The target, a predicted nucleic acid-binding protein with a PIN domain: MRLMIDTNIVLDVLLEREPFYTNSKAVLDLCEGRKINGFISASTATDIFYLVRKSLQSTDEAYKALGNILNIVKILTVTNDDVNSAFVQRAHDFEDCLLATCAKSNKCDGIVTRNKKDFLSFGVTLYSPEEIVGLIT

The starting design, a 75-residue minibinder: QPPPPSQRSPLDRLVARNAPRLAATLLADAASDDPGESAFETRRDRRSRPRQSDAELREARRRQARIILERYANQ

Structure prediction before any mutation:
Amino acid sequence: MRLMIDTNIVLDVLLEREPFYTNSKAVLDLCEGRKINGFISASTATDIFYLVRKSLQSTDEAYKALGNILNIVKILTVTNDDVNSAFVQRAHDFEDCLLATCAKSNKCDGIVTRNKKDFLSFGVTLYSPEEIVGLIT
Amino acid sequence: QPPPPSQRSPLDRLVARNAPRLAATLLADAASDDPGESAFETRRDRRSRPRQSDAELREARRRQARIILERYANQ
Repeated sequence: MRLMIDTNIVLDVLLEREPFYTNSKAVLDLCEGRKINGFISASTATDIFYLVRKSLQSTDEAYKALGNILNIVKILTVTNDDVNSAFVQRAHDFEDCLLATCAKSNKCDGIVTRNKKDFLSFGVTLYSPEEIVGLIT
Repeated sequence: QPPPPSQRSPLDRLVARNAPRLAATLLADAASDDPGESAFETRRDRRSRPRQSDAELREARRRQARIILERYANQ
């Protein structure tokens, strides 16, 4: 299964955010164990880097944290066609539209998110972390 | 319960290294006079949370940080 992993899922794990940590961690464990082929956006990668660099006042720690995440998941390729396709849809939330567009162009089987309502109108299959854990285990 | 320091997966080590250190930063941020936008909260999280006063945001962030720090206190 090829799945786009929403930024919040990664942050749930990095920050141990309750009540979400257990199911979000299980999703990333499945990615690490290669049961899922997980993908994140480039913006998720930058969010992780700058969260860690700012919070720990350390560029080295930011690279270590990001490097560990990149060993677990891959980056969605974003093309000019993806951006143009999202632009012409005129969605209220351009970022969410672009993410769904990229998930489809990268042949993802769906998006893993705690916020399904944000992606409902883009024609992509949506999973909660709990649903993915239930499907694969 | 965090896994022991000898715990094997790179993801487990990433979490054990970063979570308590980031929680300490979150606790310091909760003491700030400007609790508005937090580095620990995405735009999507901000859209989804209930409307809150500054005092409620500070208290929620303190509770989250305290839970994490207590989890690691005896490691």

The site is mostly helical. The binder's first helix lies along a hydrophobic stretch of the target that includes V13, L14, L15, L28 and L56, with charged residues at its rim. A binder loop and the second helix reach a polar area around target R17 and D96, while the third helix meets the target loop carrying E16 and E18. All structures and outcomes here are predictions from a model, untested by experiment.

Each variant is made from, and compared with, the best design so far, called the baseline.

## R21P in the first helix

Binder R21 rests against target L56 and forms a salt bridge with E61. What happens with the replacement R21P?

The variant is less likely to bind, by the model, and the starting design remains the baseline. No reliable bound arrangement emerges. Proline lacks the backbone NH needed for helical hydrogen bonding, so a disturbed first helix is a plausible cause.

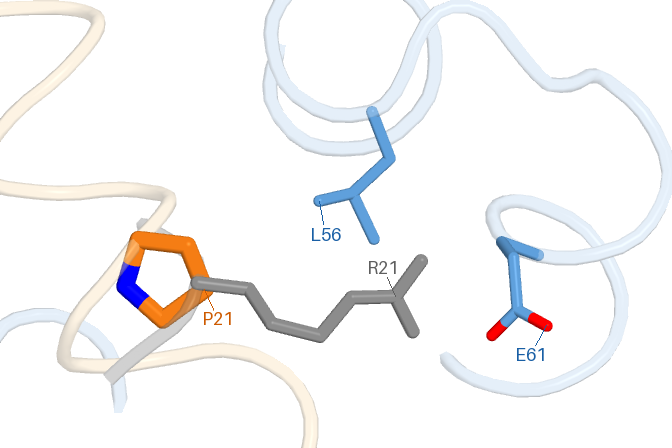
R21P beside target L56 and E61, with the old side chain in gray, the new one in orange and target residues in blue. Here and below, any dashes link polar atoms that lie close in one sampled model; a bond that most other predictions lack is treated as absent in the text.

## Y72W in the third helix

Binder Y72 lies against target E16 and hydrogen-bonds to it. How does the larger ring of Y72W fare?

The modelled interface improves, and Y72W enters the baseline. Tryptophan makes the same kinds of contact with E16, so the local picture does not explain the gain. Farther away, the first helix shifts: binder P10 gains a backbone hydrogen bond to target N68, and binder L11 trades target D29 for V13.

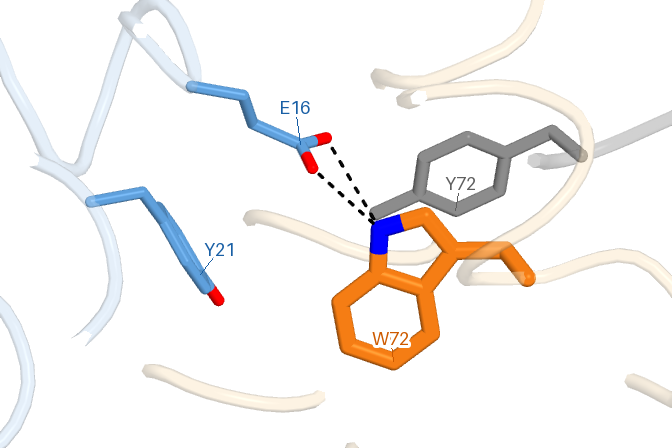
Y72W with target E16 and Y21.

## R44K in the second helix

Binder R44 forms salt bridges with target D96 and D118. Does it matter if R44K presents the same charge on a smaller group?

The replacement is predicted to boost binding and is carried forward. K44 pairs with D96 alone, and binder R47 loses its salt bridge to target D93. These losses offer no clear reason for the improvement, but they show that a design with fewer salt bridges can rank higher.

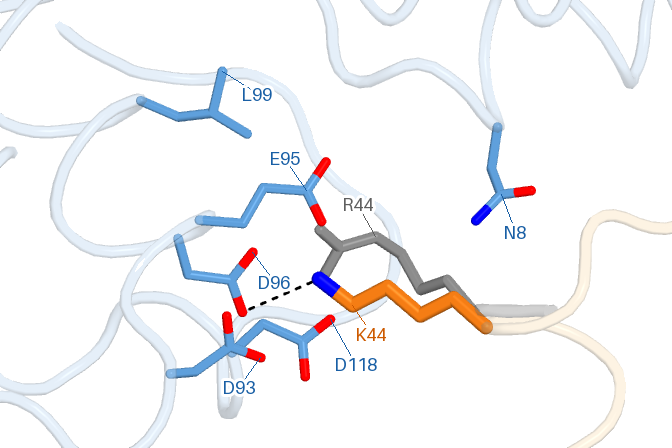
R44K among target D93, E95, D96 and D118.

## L11A in the first helix

Binder L11 sits among target V13, K25, L28 and I72, with a backbone hydrogen bond to E32. What follows when L11A trims its side chain to a methyl group?

This is expected to reduce affinity sharply, so leucine stays. The model cannot place the variant on the target with confidence. Leucine probably anchors this end of the helix by burying nonpolar surface that alanine is too short to cover.

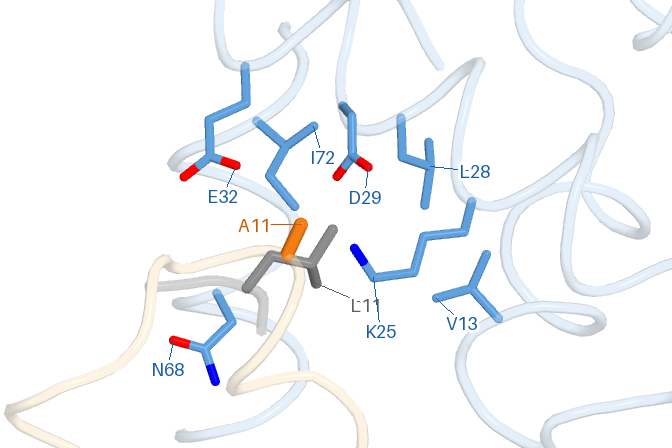
L11A with target V13, K25, L28, E32 and I72.

## D45E in the second helix

Binder D45 hydrogen-bonds to target N8 and forms a salt bridge with target R17. What does the extra methylene of D45E do?

By the model, the variant is more likely to bind, and the baseline becomes Y72W/R44K/D45E. E45 keeps the salt bridge but gives up the bond to N8. The longer side chain may let the carboxylate meet the arginine in a more comfortable geometry.

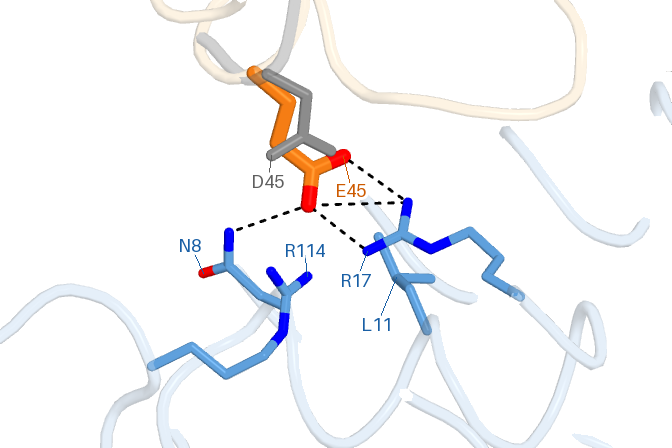
D45E near target N8, R17 and R114.

## L14F in the first helix

The binder's L14 touches target A65 and N68. How does this spot respond to an aromatic ring, as in L14F?

Predicted binding is about the same, and the baseline keeps leucine. The ring contacts target L14, E61, K64 and A65, while binder L11 leaves target V13 and K25, and binder P10 loses its hydrogen bond to N68. Gains around the ring may be cancelled by losses a turn away.

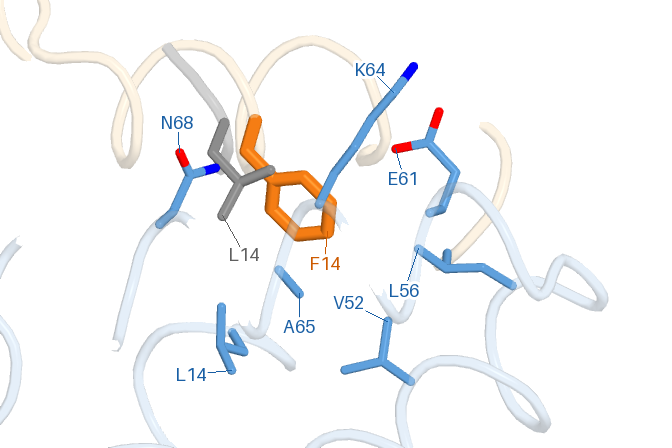
Binder L14F among target L14, E61, K64, A65 and N68.

## W72K in the third helix

Binder W72 donates a hydrogen bond to target E16. What comes of facing that acidic residue with a positive charge through W72K?

The modelled interface deteriorates, and tryptophan is retained. Lysine forms no lasting contact with the target, and binder V15 loses touch with target Y21. A rigid ring probably holds its hydrogen-bond donor in place, whereas a flexible lysine can drift into solvent despite the opposite charge nearby.

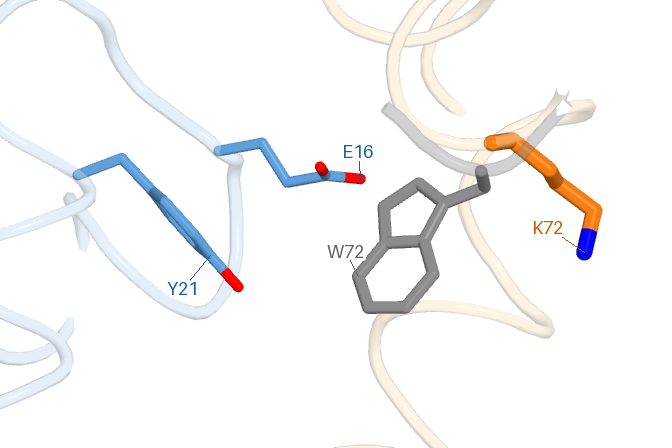
W72K beside target E16 and Y21.

## V15T in the first helix

Binder V15 nestles against target E16 and Y21. V15T keeps the branched shape but exchanges a methyl for a hydroxyl; does the target register the difference?

It does: the replacement is predicted to diminish binding and is set aside. Threonine only grazes target V13 and E16, and binder W72 loses its hydrogen bond to E16. The position seems to need a nonpolar surface, perhaps because a hydroxyl is costly to remove from water.

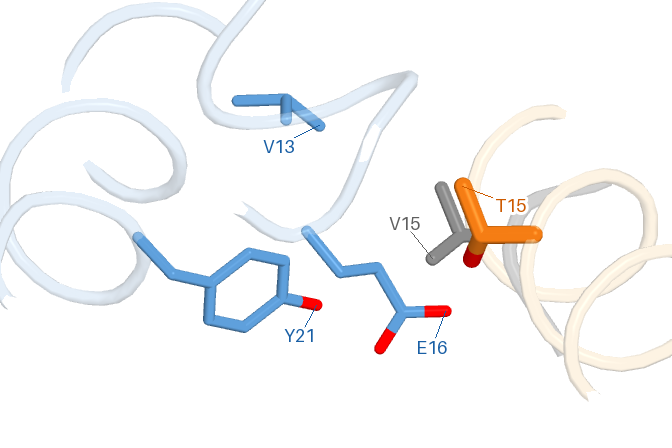
V15T with target V13, E16 and Y21.

## R21K in the first helix

In the current baseline, binder R21 leans on target L56. Where does R21K leave the design?

Expected affinity is essentially unchanged, so arginine remains. Lysine preserves the L56 contact and also touches and hydrogen-bonds to target Q57, without evident benefit. Taken with the proline variant, this suggests that a long side chain compatible with a helix is enough here.

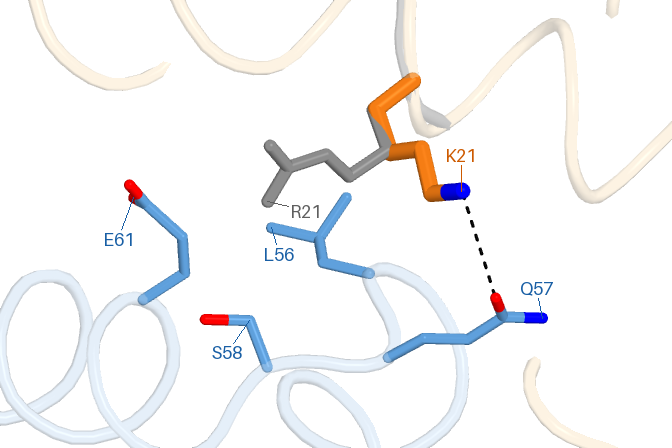
R21K near target L56, Q57 and E61.

## E45T in the second helix

Binder E45 holds a salt bridge to target R17. What is the effect of E45T, which puts a short, neutral, polar residue there?

The model makes this variant far less likely to bind, and glutamate stays. There is no dependable complex from which to read new contacts. Threonine has neither the charge nor the reach of glutamate, so losing the pairing with R17 is the likely cause.

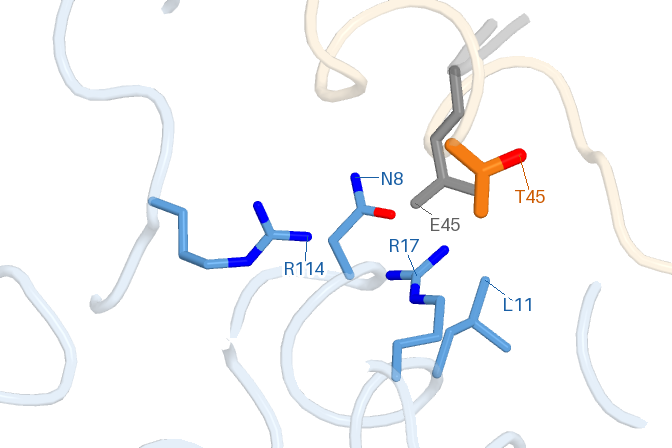
E45T with target N8, R17 and R114.

## L11W in the first helix

Binder L11 now contacts target V13, K25 and L28 and retains its backbone hydrogen bond to E32. How does this largely nonpolar patch receive the bulkier L11W?

The modelled interface deteriorates badly, leaving the baseline as it is. Tryptophan touches target V13, L14, L28, N68 and I69, but the K25 contact and the E32 bond disappear, as does binder P10's bond to N68. The ring probably fits only by pushing the start of the helix out of position.

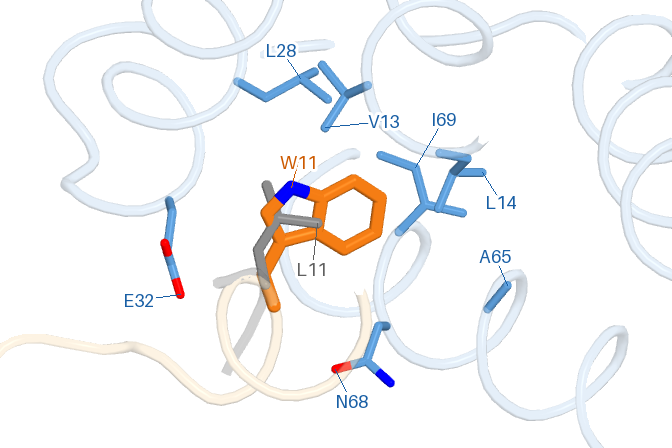
L11W among target V13, L14, L28, E32, N68 and I69.

## E45Y in the second helix

Arginine can pair with a carboxylate or stack against an aromatic ring. With binder E45 salt-bridged to target R17, what does E45Y bring?

A large reduction in affinity is expected, and the variant is dropped. Tyrosine does lie against R17, but the charge pairing is gone, and binder E37 also loses its salt bridge to target K54. A new bridge from binder K44 to target E95 evidently does not compensate. As with threonine, the missing ingredient appears to be negative charge.

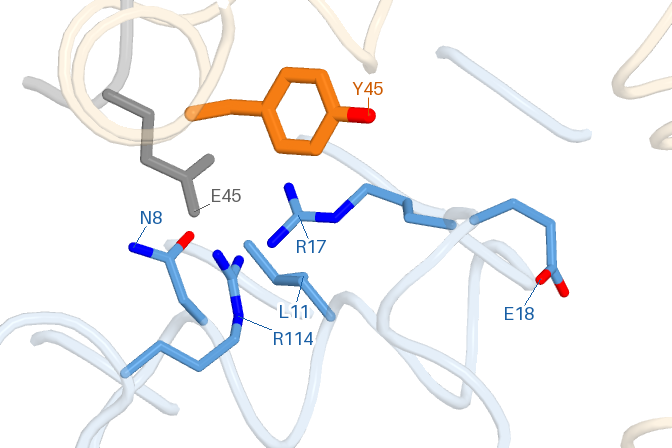
E45Y beside target N8, R17 and E18.

## V15Q in the first helix

Binder V15 makes nonpolar contact with target E16 and Y21, both of which can form hydrogen bonds. What happens when V15Q offers them an amide?

Binding becomes less likely, by the model, so valine is kept. Glutamine touches E16 and hydrogen-bonds to Y21 and the backbone of target V13. Meanwhile, binder S9 and P10 lose their bonds to target E32 and N68, respectively. The new bonds apparently do not repay the cost of burying a polar group and unsettling its neighbours.

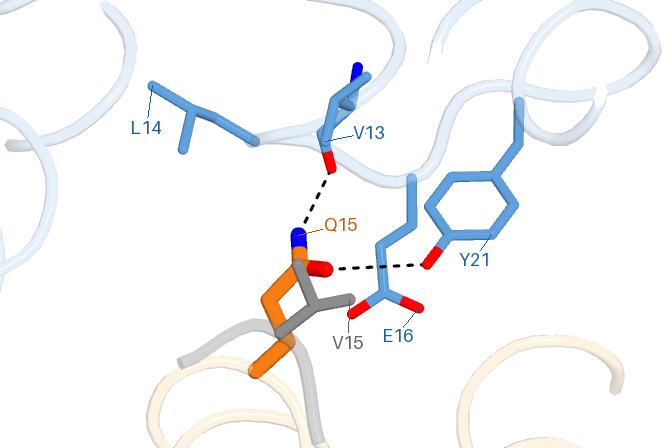
V15Q with target V13, E16 and Y21.

## F40D in the loop

Binder F40 rests on target S55 and makes a backbone hydrogen bond to target R17. How does the small, acidic replacement F40D compare?

It is predicted to diminish binding greatly and is not adopted. The model finds no convincing placement for this binder. Although a backbone bond needs no particular side chain, the ring may seat the loop against the target in a way that a water-seeking aspartate cannot.

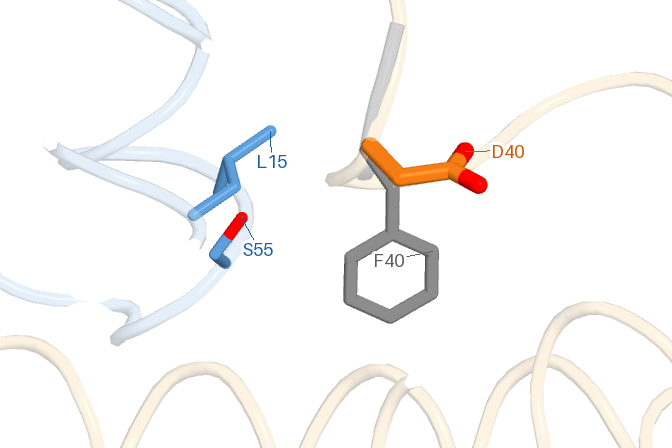
F40D near target L15 and S55.

## N18D in the first helix

Binder N18 lies against target L56. N18D barely alters the shape but adds a negative charge; how much does that matter?

The modelled interface deteriorates markedly, and asparagine stays. Aspartate touches target A65 and hydrogen-bonds to N68, but it also sits close to the negatively charged target E61. Binder L11 slips away from target V13 and K25. Repulsion from E61 may be shifting the helix off its hydrophobic footing.

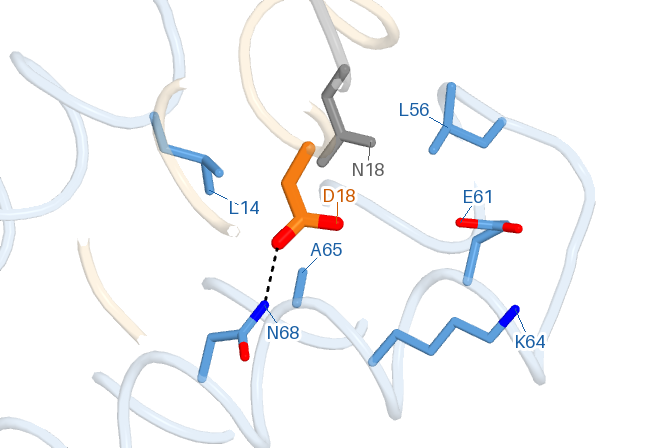
N18D among target L56, E61, A65 and N68.

## I68N in the third helix

Binder I68 presses against target E16. What results when I68N gives that charged residue a polar neighbour?

The variant is much less likely to bind, by the model, so the baseline holds. Its position on the target is too uncertain to assign contacts. Glutamate has a nonpolar stem beneath its charged tip, and isoleucine may cover that stem while helping to hold the third helix in place.

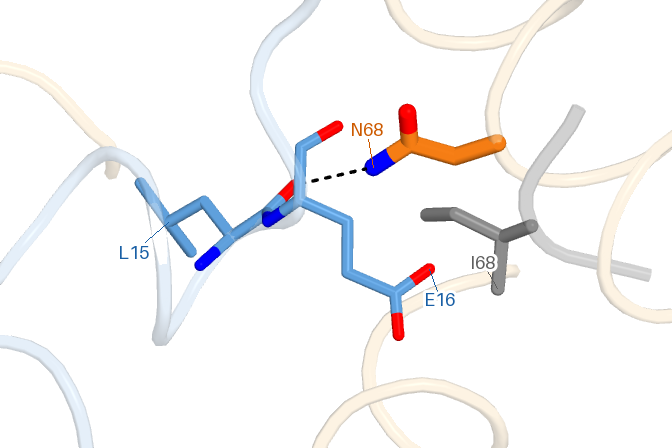
Binder I68N beside target L15 and E16.

## L11A with E45 present

Binder L11 still meets target V13, K25 and L28, with its backbone bonded to E32. What does L11A do now that the baseline includes D45E?

Once again it is expected to reduce affinity severely, and leucine remains. This time the model does place the binder: alanine touches target V13 and L14 but not K25 or L28, and both it and binder S9 lack the hydrogen bonds to E32. The gain at position 45 seems unable to offset a weakened anchor.

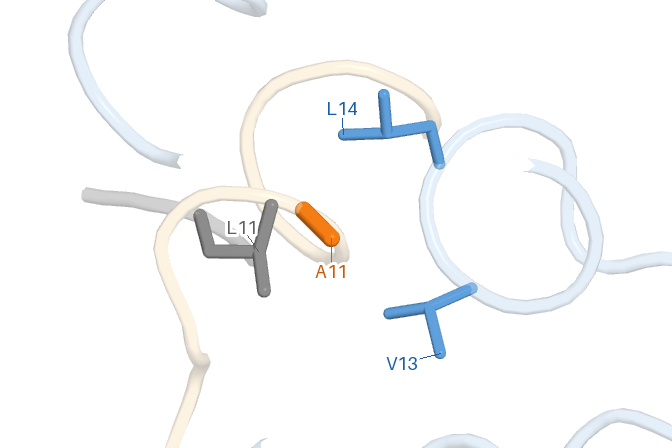
L11A near target V13 and L14, with the old binder overlaid on the new pose.

## What the target asks of a binder

The best design in the series is Y72W/R44K/D45E: QPPPPSQRSPLDRLVARNAPRLAATLLADAASDDPGESAFETRKERRSRPRQSDAELREARRRQARIILERWANQ

By the model, it is far more likely to bind than the starting design, and its interface is predicted with confidence.

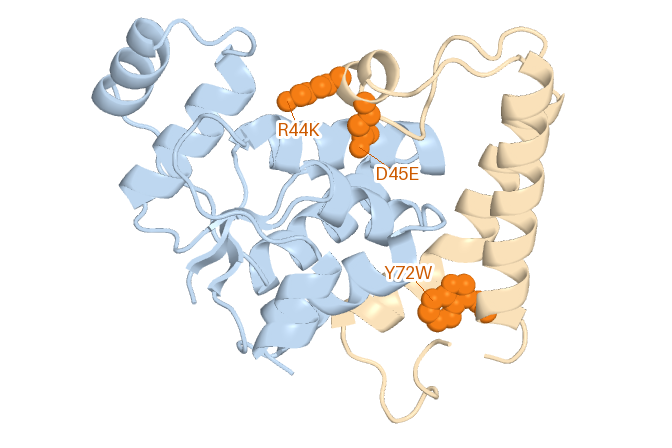
The whole final complex, with the target in pale blue, the binder in pale orange and the side chains of Y72W/R44K/D45E as orange spheres.

Along the binder's first helix, the predictions favor nonpolar side chains of a fitting size. Position 11 needs the intermediate bulk of leucine, since both alanine and tryptophan fare far worse. Position 15 prefers valine to polar residues, even one that adds hydrogen bonds. There is more freedom at 14, which accepts leucine or phenylalanine, and at 21, which accepts arginine or lysine. Proline at 21 is best avoided, as is a negative charge at 18, near target E61.

In the binder's loop and second helix, the predictions favor phenylalanine over aspartate at 40 and lysine over arginine at 44, opposite target D96. Position 45 calls for an acid, preferably glutamate, to pair with target R17; the neutral replacements tried there carry a heavy predicted cost.

On the third helix, the favored partners for target E16 are isoleucine at 68 and an aromatic hydrogen-bond donor at 72, with tryptophan ahead of tyrosine. Asparagine at 68 and lysine at 72 may look like natural companions for a glutamate, but the predictions prefer these largely nonpolar side chains around it.